Mutations in a nanobody designed against a Dabb family protein

The starting design was a 122-residue nanobody (VHH) directed at a Dabb family protein from a Planctomycetota bacterium.

Target sequence: MSLEPFHHIVLFRVREGITLERVRRAREALAALVETLPGVRDFTVTENIAKEHDGYKLALISSFEDKRAYDIFARHPESMAVLEEFMSEVAEDHLVVQGSGS

Starting nanobody: QVQLVESGGGLVQPGGSLRLSCAASGFISSSTVMGWYRQAPGKQRELVARFYGEGYTRYADSVKGRFTISGDNAKNTVYLQMNSLKPEDTAVYYCNADEMEDVFSKRSIDYWGQGTQVTVSS

Predicted starting complex, target first:
Amino acid sequence: MSLEPFHHIVLFRVREGITLERVRRAREALAALVETLPGVRDFTVTENIAKEHDGYKLALISSFEDKRAYDIFARHPESMAVLEEFMSEVAEDHLVVQGSGS
Amino acid sequence: QVQLVESGGGLVQPGGSLRLSCAASGFISSSTVMGWYRQAPGKQRELVARFYGEGYTRYADSVKGRFTISGDNAKNTVYLQMNSLKPEDTAVYYCNADEMEDVFSKRSIDYWGQGTQVTVSS
Repeated sequence: MSLEPFHHIVLFRVREGITLERVRRAREALAALVETLPGVRDFTVTENIAKEHDGYKLALISSFEDKRAYDIFARHPESMAVLEEFMSEVAEDHLVVQGSGS
Repeated sequence: QVQLVESGGGLVQPGGSLRLSCAASGFISSSTVMGWYRQAPGKQRELVARFYGEGYTRYADSVKGRFTISGDNAKNTVYLQMNSLKPEDTAVYYCNADEMEDVFSKRSIDYWGQGTQVTVSS
């Protein structure tokens, strides 16, 4: 039995006045971290260029070997520090999508 | 049930130092984040420092370089070393423990201590 990849997507509404530089710093910190973590298959932070986005201008799009690999990332002290600061300063709101499968 | 006990507050002259301690009793999960907030009279409670783990800390801009948060996970304890104290640091300092399921979860359980007074006066 093969394990299906675990997908984790977060859409963020960005507060008014937030700079792309602040977003870039968070993205770079997370990218450096995930290179040291096991089981990360894909990890991207990108602008949402869709015309109708309801304020969700930024997306974290990631996949992990399995749910355990996701848990290691999500509860890592550096992930918690970077993301909590980002959510308190940058994100007005967020929406999480998670699932397994191809 | 979690109880937080702060200690180490007091009266100090400008330029002085104090070390605050906060110990949690009761069950604390491994995903709990501890930290310090402060509230001066007539002001809103504000973040001072949070401790996510060794080498992973966050500070208010007003205290960076002067305050250092550290923790002892074996004892469920967090410390705040406060150096170069200024009159504007005068406040009640509260220990906080935020029990989180996941960094992306909107559900959390906050625990607060009763506070310890820090007074910086010439």

Residues are numbered sequentially along each chain, not by an antibody scheme. All structures were predicted, and every outcome came from comparing computed interface scores, not from measurement.

The nanobody sat mainly on the target's helices. In its CDR2, Tyr52 and Tyr56 covered the target's surface around Pro77, while Arg50 formed a salt bridge with Glu84 and Arg58 formed one with Glu89. In its CDR3, Val103 lay against the target's Met80 and Leu83, Phe104 reached between helix and strand residues (His8, Val10, Phe73, Leu83, Met87), and Lys106 met Asp93 and His94. Each mutant was made from the working design, the best so far, and compared with it.

1. Y52E replaced the nanobody's Tyr52, which rested on the target's Pro77, Met80, Ala81 and Glu84 and hydrogen-bonded to Glu84. The mutant was inferior by the score and was dropped. It could not be placed reliably on the target. Glutamate probably covered this largely nonpolar patch poorly and brought a negative charge close to Glu84.

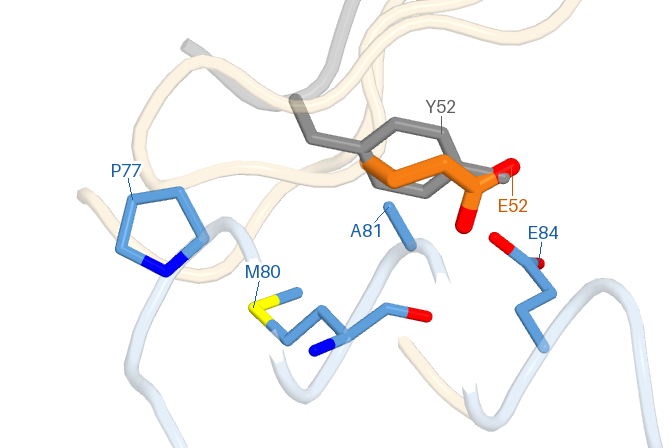
Y52E laid onto the earlier design's pose, with the old side chain gray, the new one orange, and the target's Pro77, Met80, Ala81 and Glu84 blue. Here and below, any dashes link polar atoms that lie close in one sampled model; the discussion ignores those that don't recur across predictions.

2. Y52W put a larger aromatic ring in place of the same tyrosine on the target's Pro77 to Glu84 patch. By the score this was inferior, and Tyr52 stayed. The binding pose was again uncertain, perhaps because the indole could not match tyrosine's fit or the position of its hydroxyl.

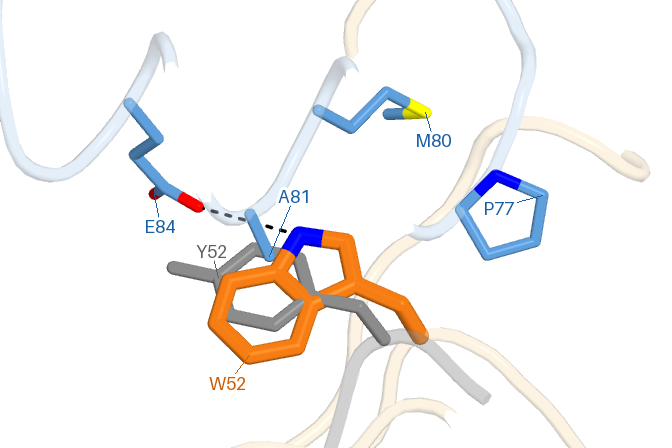
Y52W with the target's Pro77, Met80, Ala81 and Glu84.

3. R107I changed a CDR3 arginine that had no consistent contact with the target. The mutant proved superior and became the working design. Ile107 made no lasting contact either, but the nanobody's Asp102 now packed against the target's Ala74, and Phe104 against Tyr70. The effect was presumably indirect, with the branched side chain perhaps favoring a better loop shape.

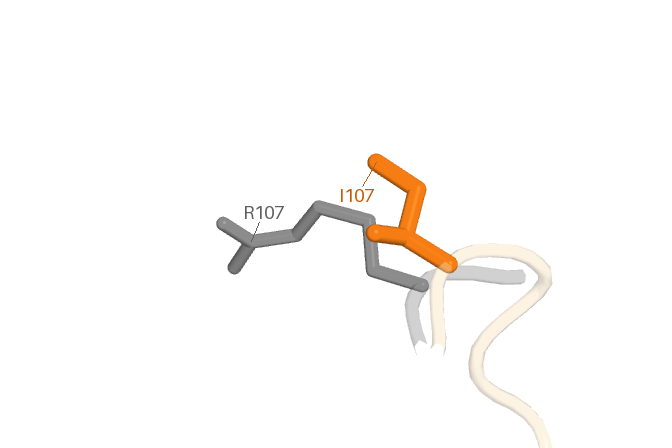
R107I, with no target residue near enough to be drawn.

4. M100K altered the CDR3 methionine that only grazed the target's Glu84. The score was far superior, and the mutation was carried forward. Lys100 formed a salt bridge with Glu84, plausibly turning an underused position into a partner for that acid. The nanobody also gained packing of Val33 on Met80, a hydrogen bond from Tyr56 to Glu78, and a bond between the backbones of Val103 and the target's Ala74.

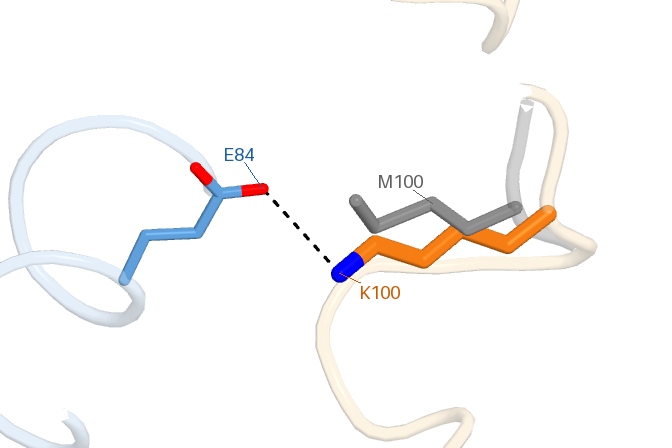
M100K beside the target's Glu84.

5. K106A shortened the CDR3 lysine that paired with the target's Asp93, leaned on His94 and hydrogen-bonded to its backbone. This mutant scored as inferior and was set aside. Ala106 held no contact, and Phe104 lost its packing on the target's Leu60 and Met87. The lysine may have helped to seat the loop as well as supplying a charge.

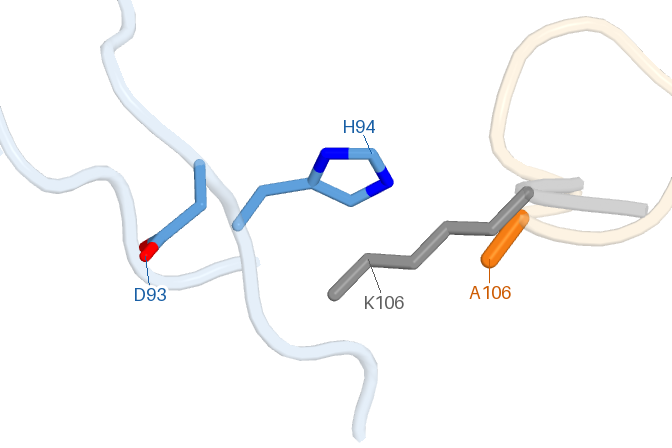
K106A with the target's Asp93 and His94.

6. R58F exchanged the CDR2 arginine that lay along the target's Glu85 and hydrogen-bonded to Ser88. The result was inferior by the score, so Arg58 remained. Phe58 found no stable partner, probably because a nonpolar ring had little to offer this polar, acidic stretch of helix.

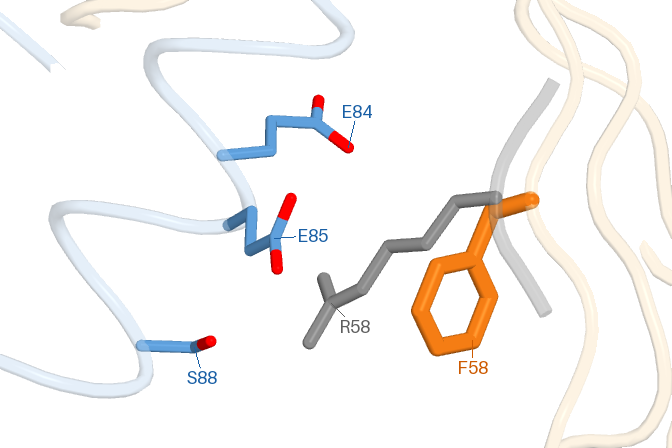
R58F with the target's Glu84, Glu85 and Ser88.

7. K100Y replaced the lysine that formed a salt bridge with the target's Glu84. The score rated this mutant superior, and it became the working design. Tyr100 hydrogen-bonded to Glu84 and packed against both it and Met80, and the nanobody's Arg50 also packed on Glu84. The contacts of Val33 with Met80, Tyr56 with Glu78 by hydrogen bond, and Arg58 with Ser88 were lost. A ring that added packing while keeping a polar link apparently outweighed those losses.

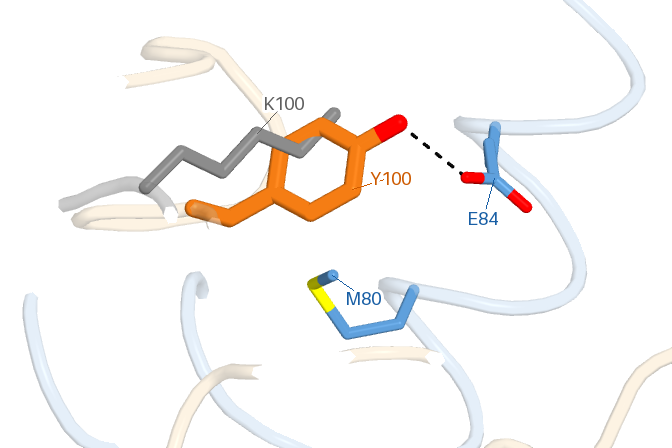
K100Y with the target's Met80 and Glu84.

8. D110N neutralized a CDR3 aspartate that had no regular contact with the target. It gave an inferior score and was not kept. Asn110 also stayed clear of the target, but the loop's contacts shifted: Phe104 picked up Phe73 and a backbone bond to His94, and Lys106 paired with Asp93, while Val103 lost its backbone bond to Ala74. These mixed changes did not clearly explain the result.

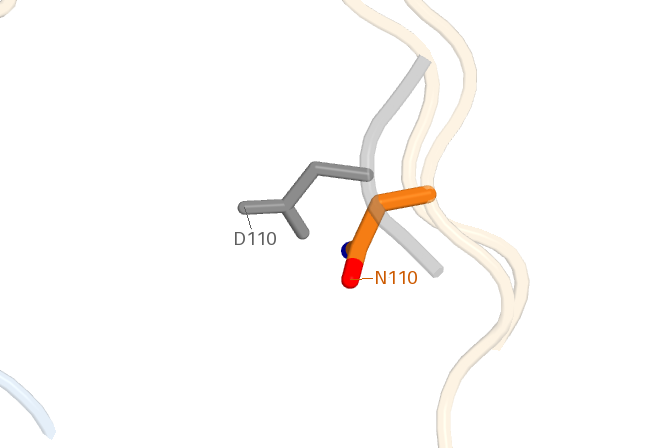
D110N, with no target residue within drawing range.

9. D98E lengthened a CDR3 aspartate that sat near the like charge of the target's Glu84. The mutant was inferior to the working design and was discarded. Glu98 remained close to that acid, and Tyr100 no longer packed on it. The longer side chain may have disturbed the tyrosine without relieving the repulsion.

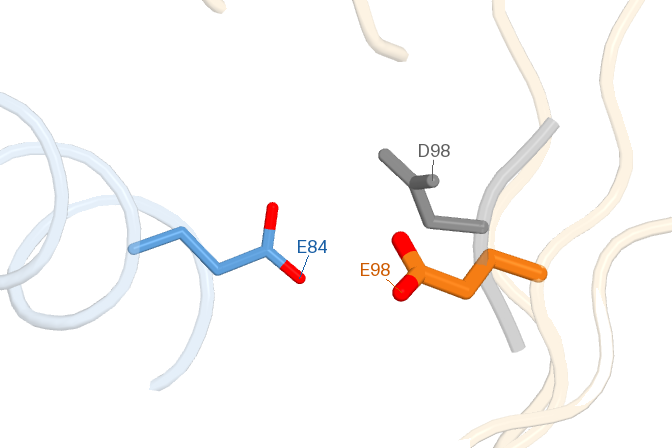
D98E near the target's Glu84.

10. Y52H introduced a smaller, more polar ring where Tyr52 covered the target's Pro77, Met80 and Ala81 and bonded to Glu84. By the score it was far inferior, and the tyrosine was retained. His52 kept the same partners, hydrogen bond included, so the contacts alone did not account for the drop. The imidazole may have filled the site less well.

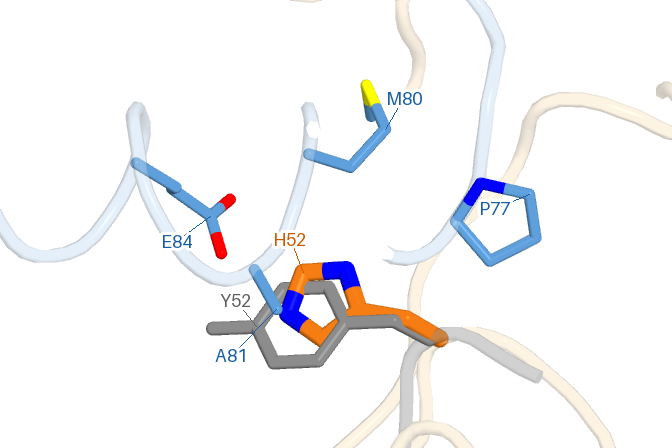
Y52H with the target's Pro77, Met80, Ala81 and Glu84.

11. Y52F removed only the hydroxyl through which Tyr52 bonded to the target's Glu84. The score judged it inferior, leaving the working design unchanged. Phe52 preserved the packing but lost the hydrogen bond. Taken with histidine, this suggested that the site needed both tyrosine's ring and its hydroxyl.

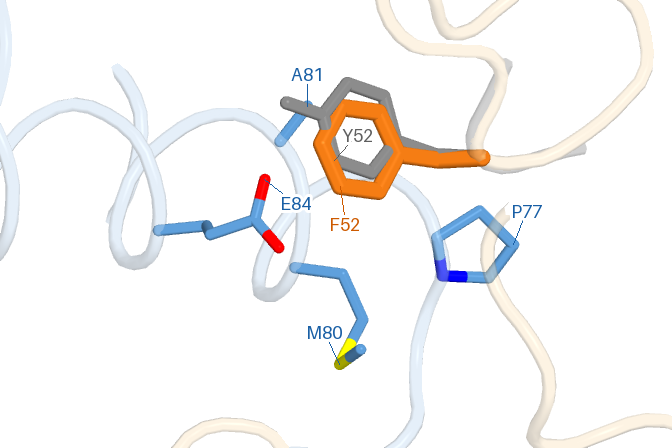
Y52F with the target's Pro77, Met80, Ala81 and Glu84.

12. Y100F took the hydroxyl from Tyr100, which packed on the target's Met80 and Glu84 and bonded to the latter. This mutant was far inferior and was rejected. Phe100 touched only Met80, and Val103 lost both its packing and its backbone bond with the target's Ala74. New contacts from Ser31 to Arg75 and from Phe104 to Leu60 and Phe73 did not compensate. The hydroxyl seemed to anchor the ring and help position the loop.

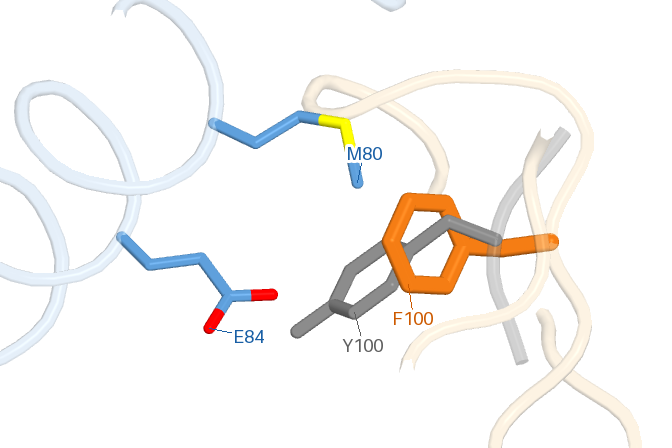
Y100F with the target's Met80 and Glu84.

13. G53R added a long, charged side chain at a CDR2 glycine that just brushed the target's Pro77. The outcome was inferior by the score, and Gly53 stayed. Arg53 hardly touched Pro77 either, and the nanobody's Glu54 packed there in place of Tyr52, although Tyr56 and Arg58 regained their bonds to Glu78 and Ser88. A side chain here probably shifted the loop and partly unseated Tyr52.

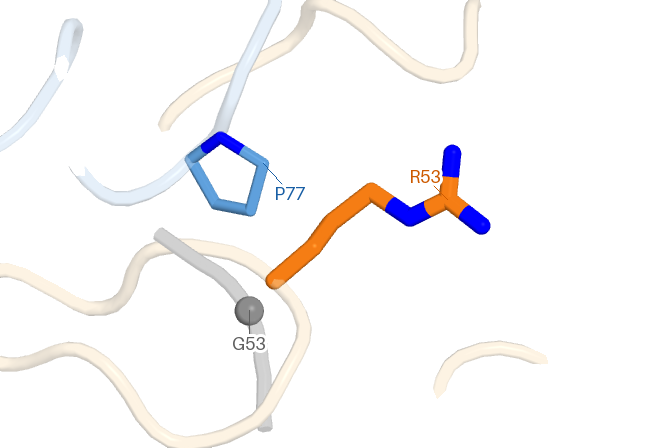
G53R near the target's Pro77.

14. Y52G stripped away the whole side chain that lay across the target's Pro77, Met80, Ala81 and Glu84. The mutant scored as far inferior and was abandoned. No dependable pose emerged, consistent with Tyr52 being a main anchor.

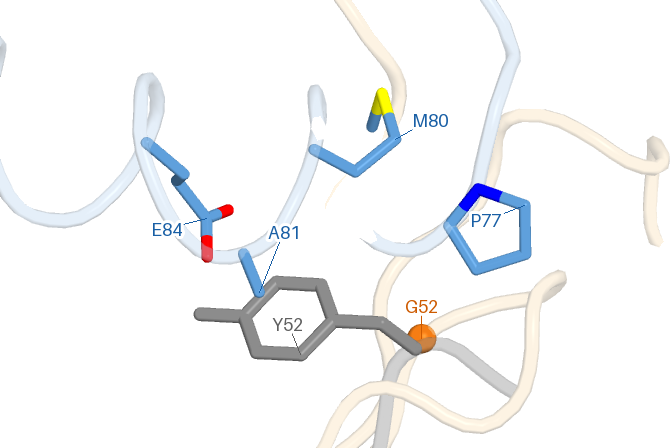
Y52G laid onto the earlier design's pose, with the target's Pro77, Met80, Ala81 and Glu84.

15. Y100P put proline in place of the tyrosine that engaged the target's Met80 and Glu84. The score was far inferior, so Tyr100 remained. The model could not settle on a pose. Proline offered no hydrogen bond donor for Glu84, and its constrained backbone may have distorted CDR3.

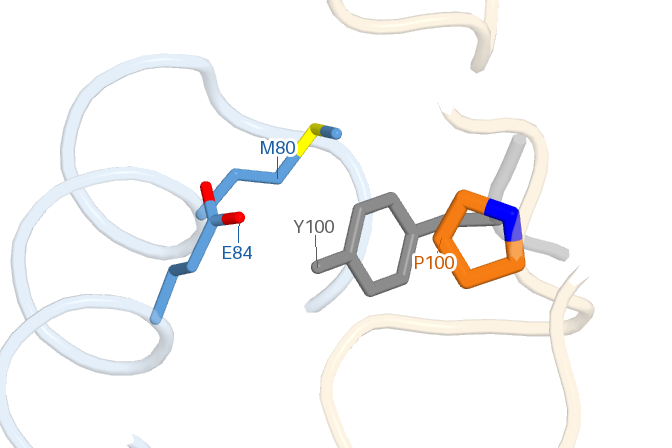
Y100P with the target's Met80 and Glu84.

16. V103T swapped a methyl for a hydroxyl on the CDR3 valine that packed against the target's Ala74, Met80 and Leu83 and shared a backbone bond with Ala74. It came out far inferior and was not adopted. Thr103 kept only Met80, while Asp102 lost its packing on Ala74 and Tyr100 its packing on Glu84. Since the two side chains are nearly the same shape, polarity in a hydrophobic site was the likely cause.

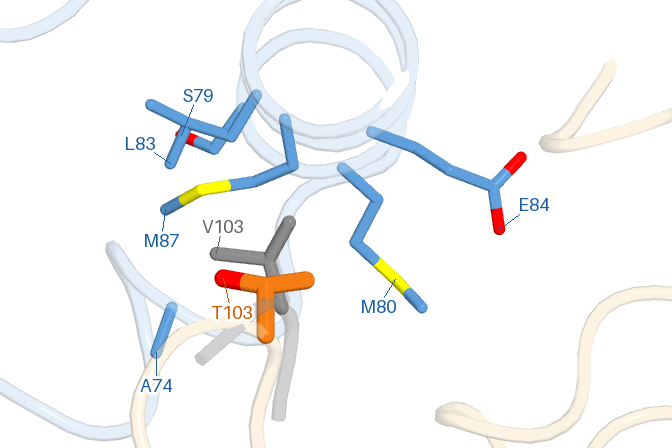
V103T with the target's Ala74, Ser79, Met80, Leu83, Glu84 and Met87.

17. Y100R placed a positive charge where Tyr100 packed on the target's Met80 and bonded to Glu84. The mutant was inferior by the score, and the working design stood. Like lysine before it, Arg100 formed a salt bridge with Glu84 but did not pack on Met80. Charge pairing seemed to be worth less here than tyrosine's combination of packing and hydrogen bonding.

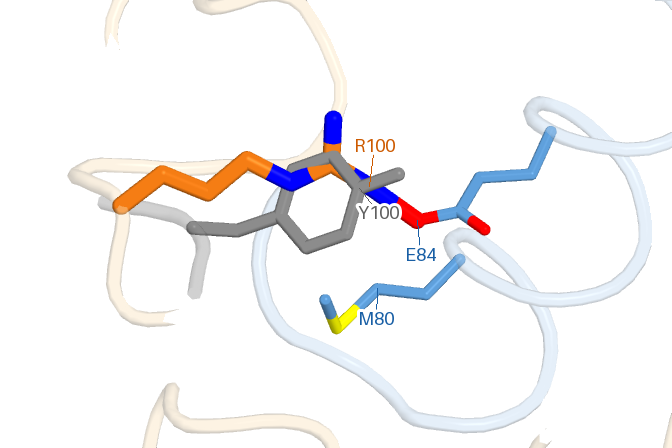
Y100R with the target's Met80 and Glu84.

18. R50K kept the charge of the CDR2 arginine that lay against the target's Glu84 and formed a salt bridge with it. The score placed it as inferior, and Arg50 was kept. Lys50 made the same contacts, but Tyr100 stopped packing on Glu84. Arginine's broad, flat tip may have organized the side chains around this acid better.

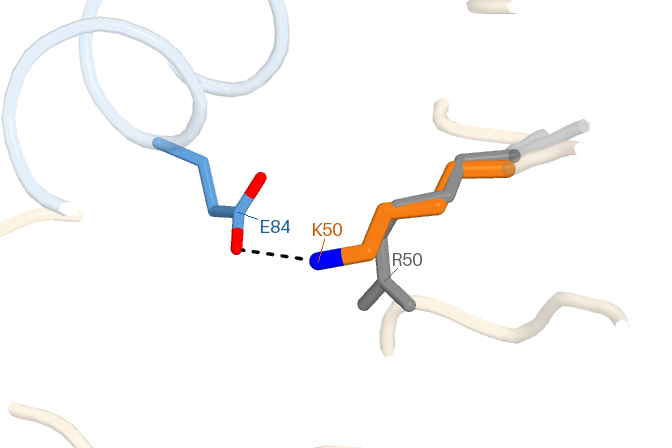
R50K beside the target's Glu84.

19. G53L placed a bulky nonpolar side chain at the glycine that skirted the target's Pro77. This mutant was far inferior by the score and was dropped. Its pose was unreliable. Together with the arginine result, this suggested little room for a large side chain, or a loop that depended on glycine's backbone freedom.

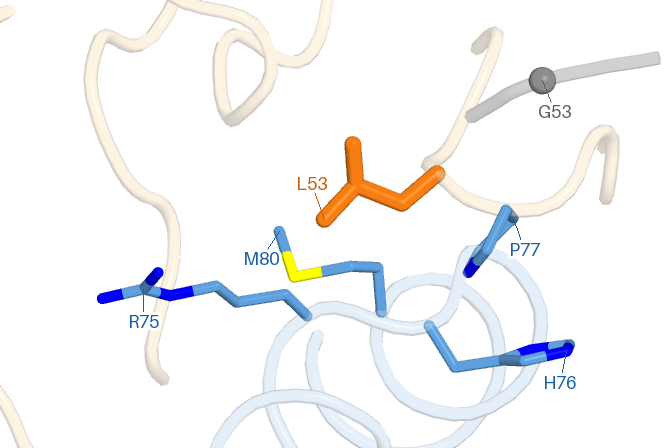
G53L laid onto the earlier design's pose, with the target's Arg75, His76, Pro77 and Met80.

The best design overall was mutant 7, which carried R107I and M100Y, the latter reached by way of lysine. It was far superior to the start by the score, and its interface was predicted with confidence.

Final nanobody: QVQLVESGGGLVQPGGSLRLSCAASGFISSSTVMGWYRQAPGKQRELVARFYGEGYTRYADSVKGRFTISGDNAKNTVYLQMNSLKPEDTAVYYCNADEYEDVFSKISIDYWGQGTQVTVSS

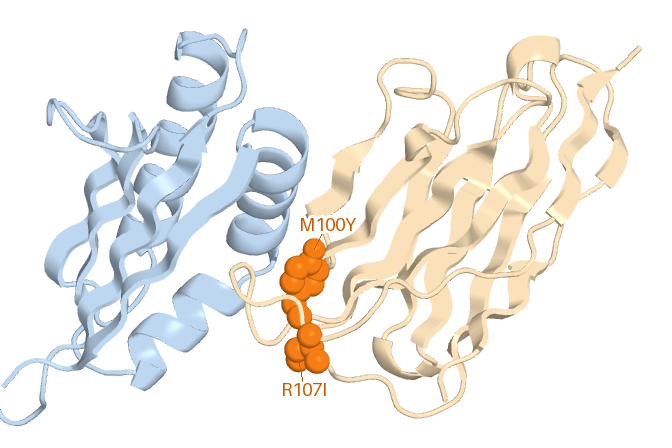
The final complex, with the target pale blue, the nanobody pale orange, and the side chains that differ from the start as orange spheres.

The predictions favored a binder that surrounded the target's Glu84 with hydrogen bond donors while covering the nonpolar surface next to it. Arg50 supplied the salt bridge, and tyrosines at 52 and 100 each bonded to Glu84 while packing on Met80. In CDR3, they favored nonpolar Val103 against the target's Ala74, Met80 and Leu83, alongside Phe104, which reached His8, Val10, Leu83, Met87 and Val96 but was never varied. At the acidic edges they preferred Arg58 and Lys106 to the nonpolar replacements tried, although Lys106 had no steady contact in the final model. Off the interface, Ile107 and Asp110 were preferred, probably through loop shape.

The changes predicted to be worth avoiding were the loss of either tyrosine's hydroxyl, a different ring or no ring at 52, proline at 100, a polar group at 103, large side chains at 53, and even the conservative swaps R50K and D98E around the target's Glu84.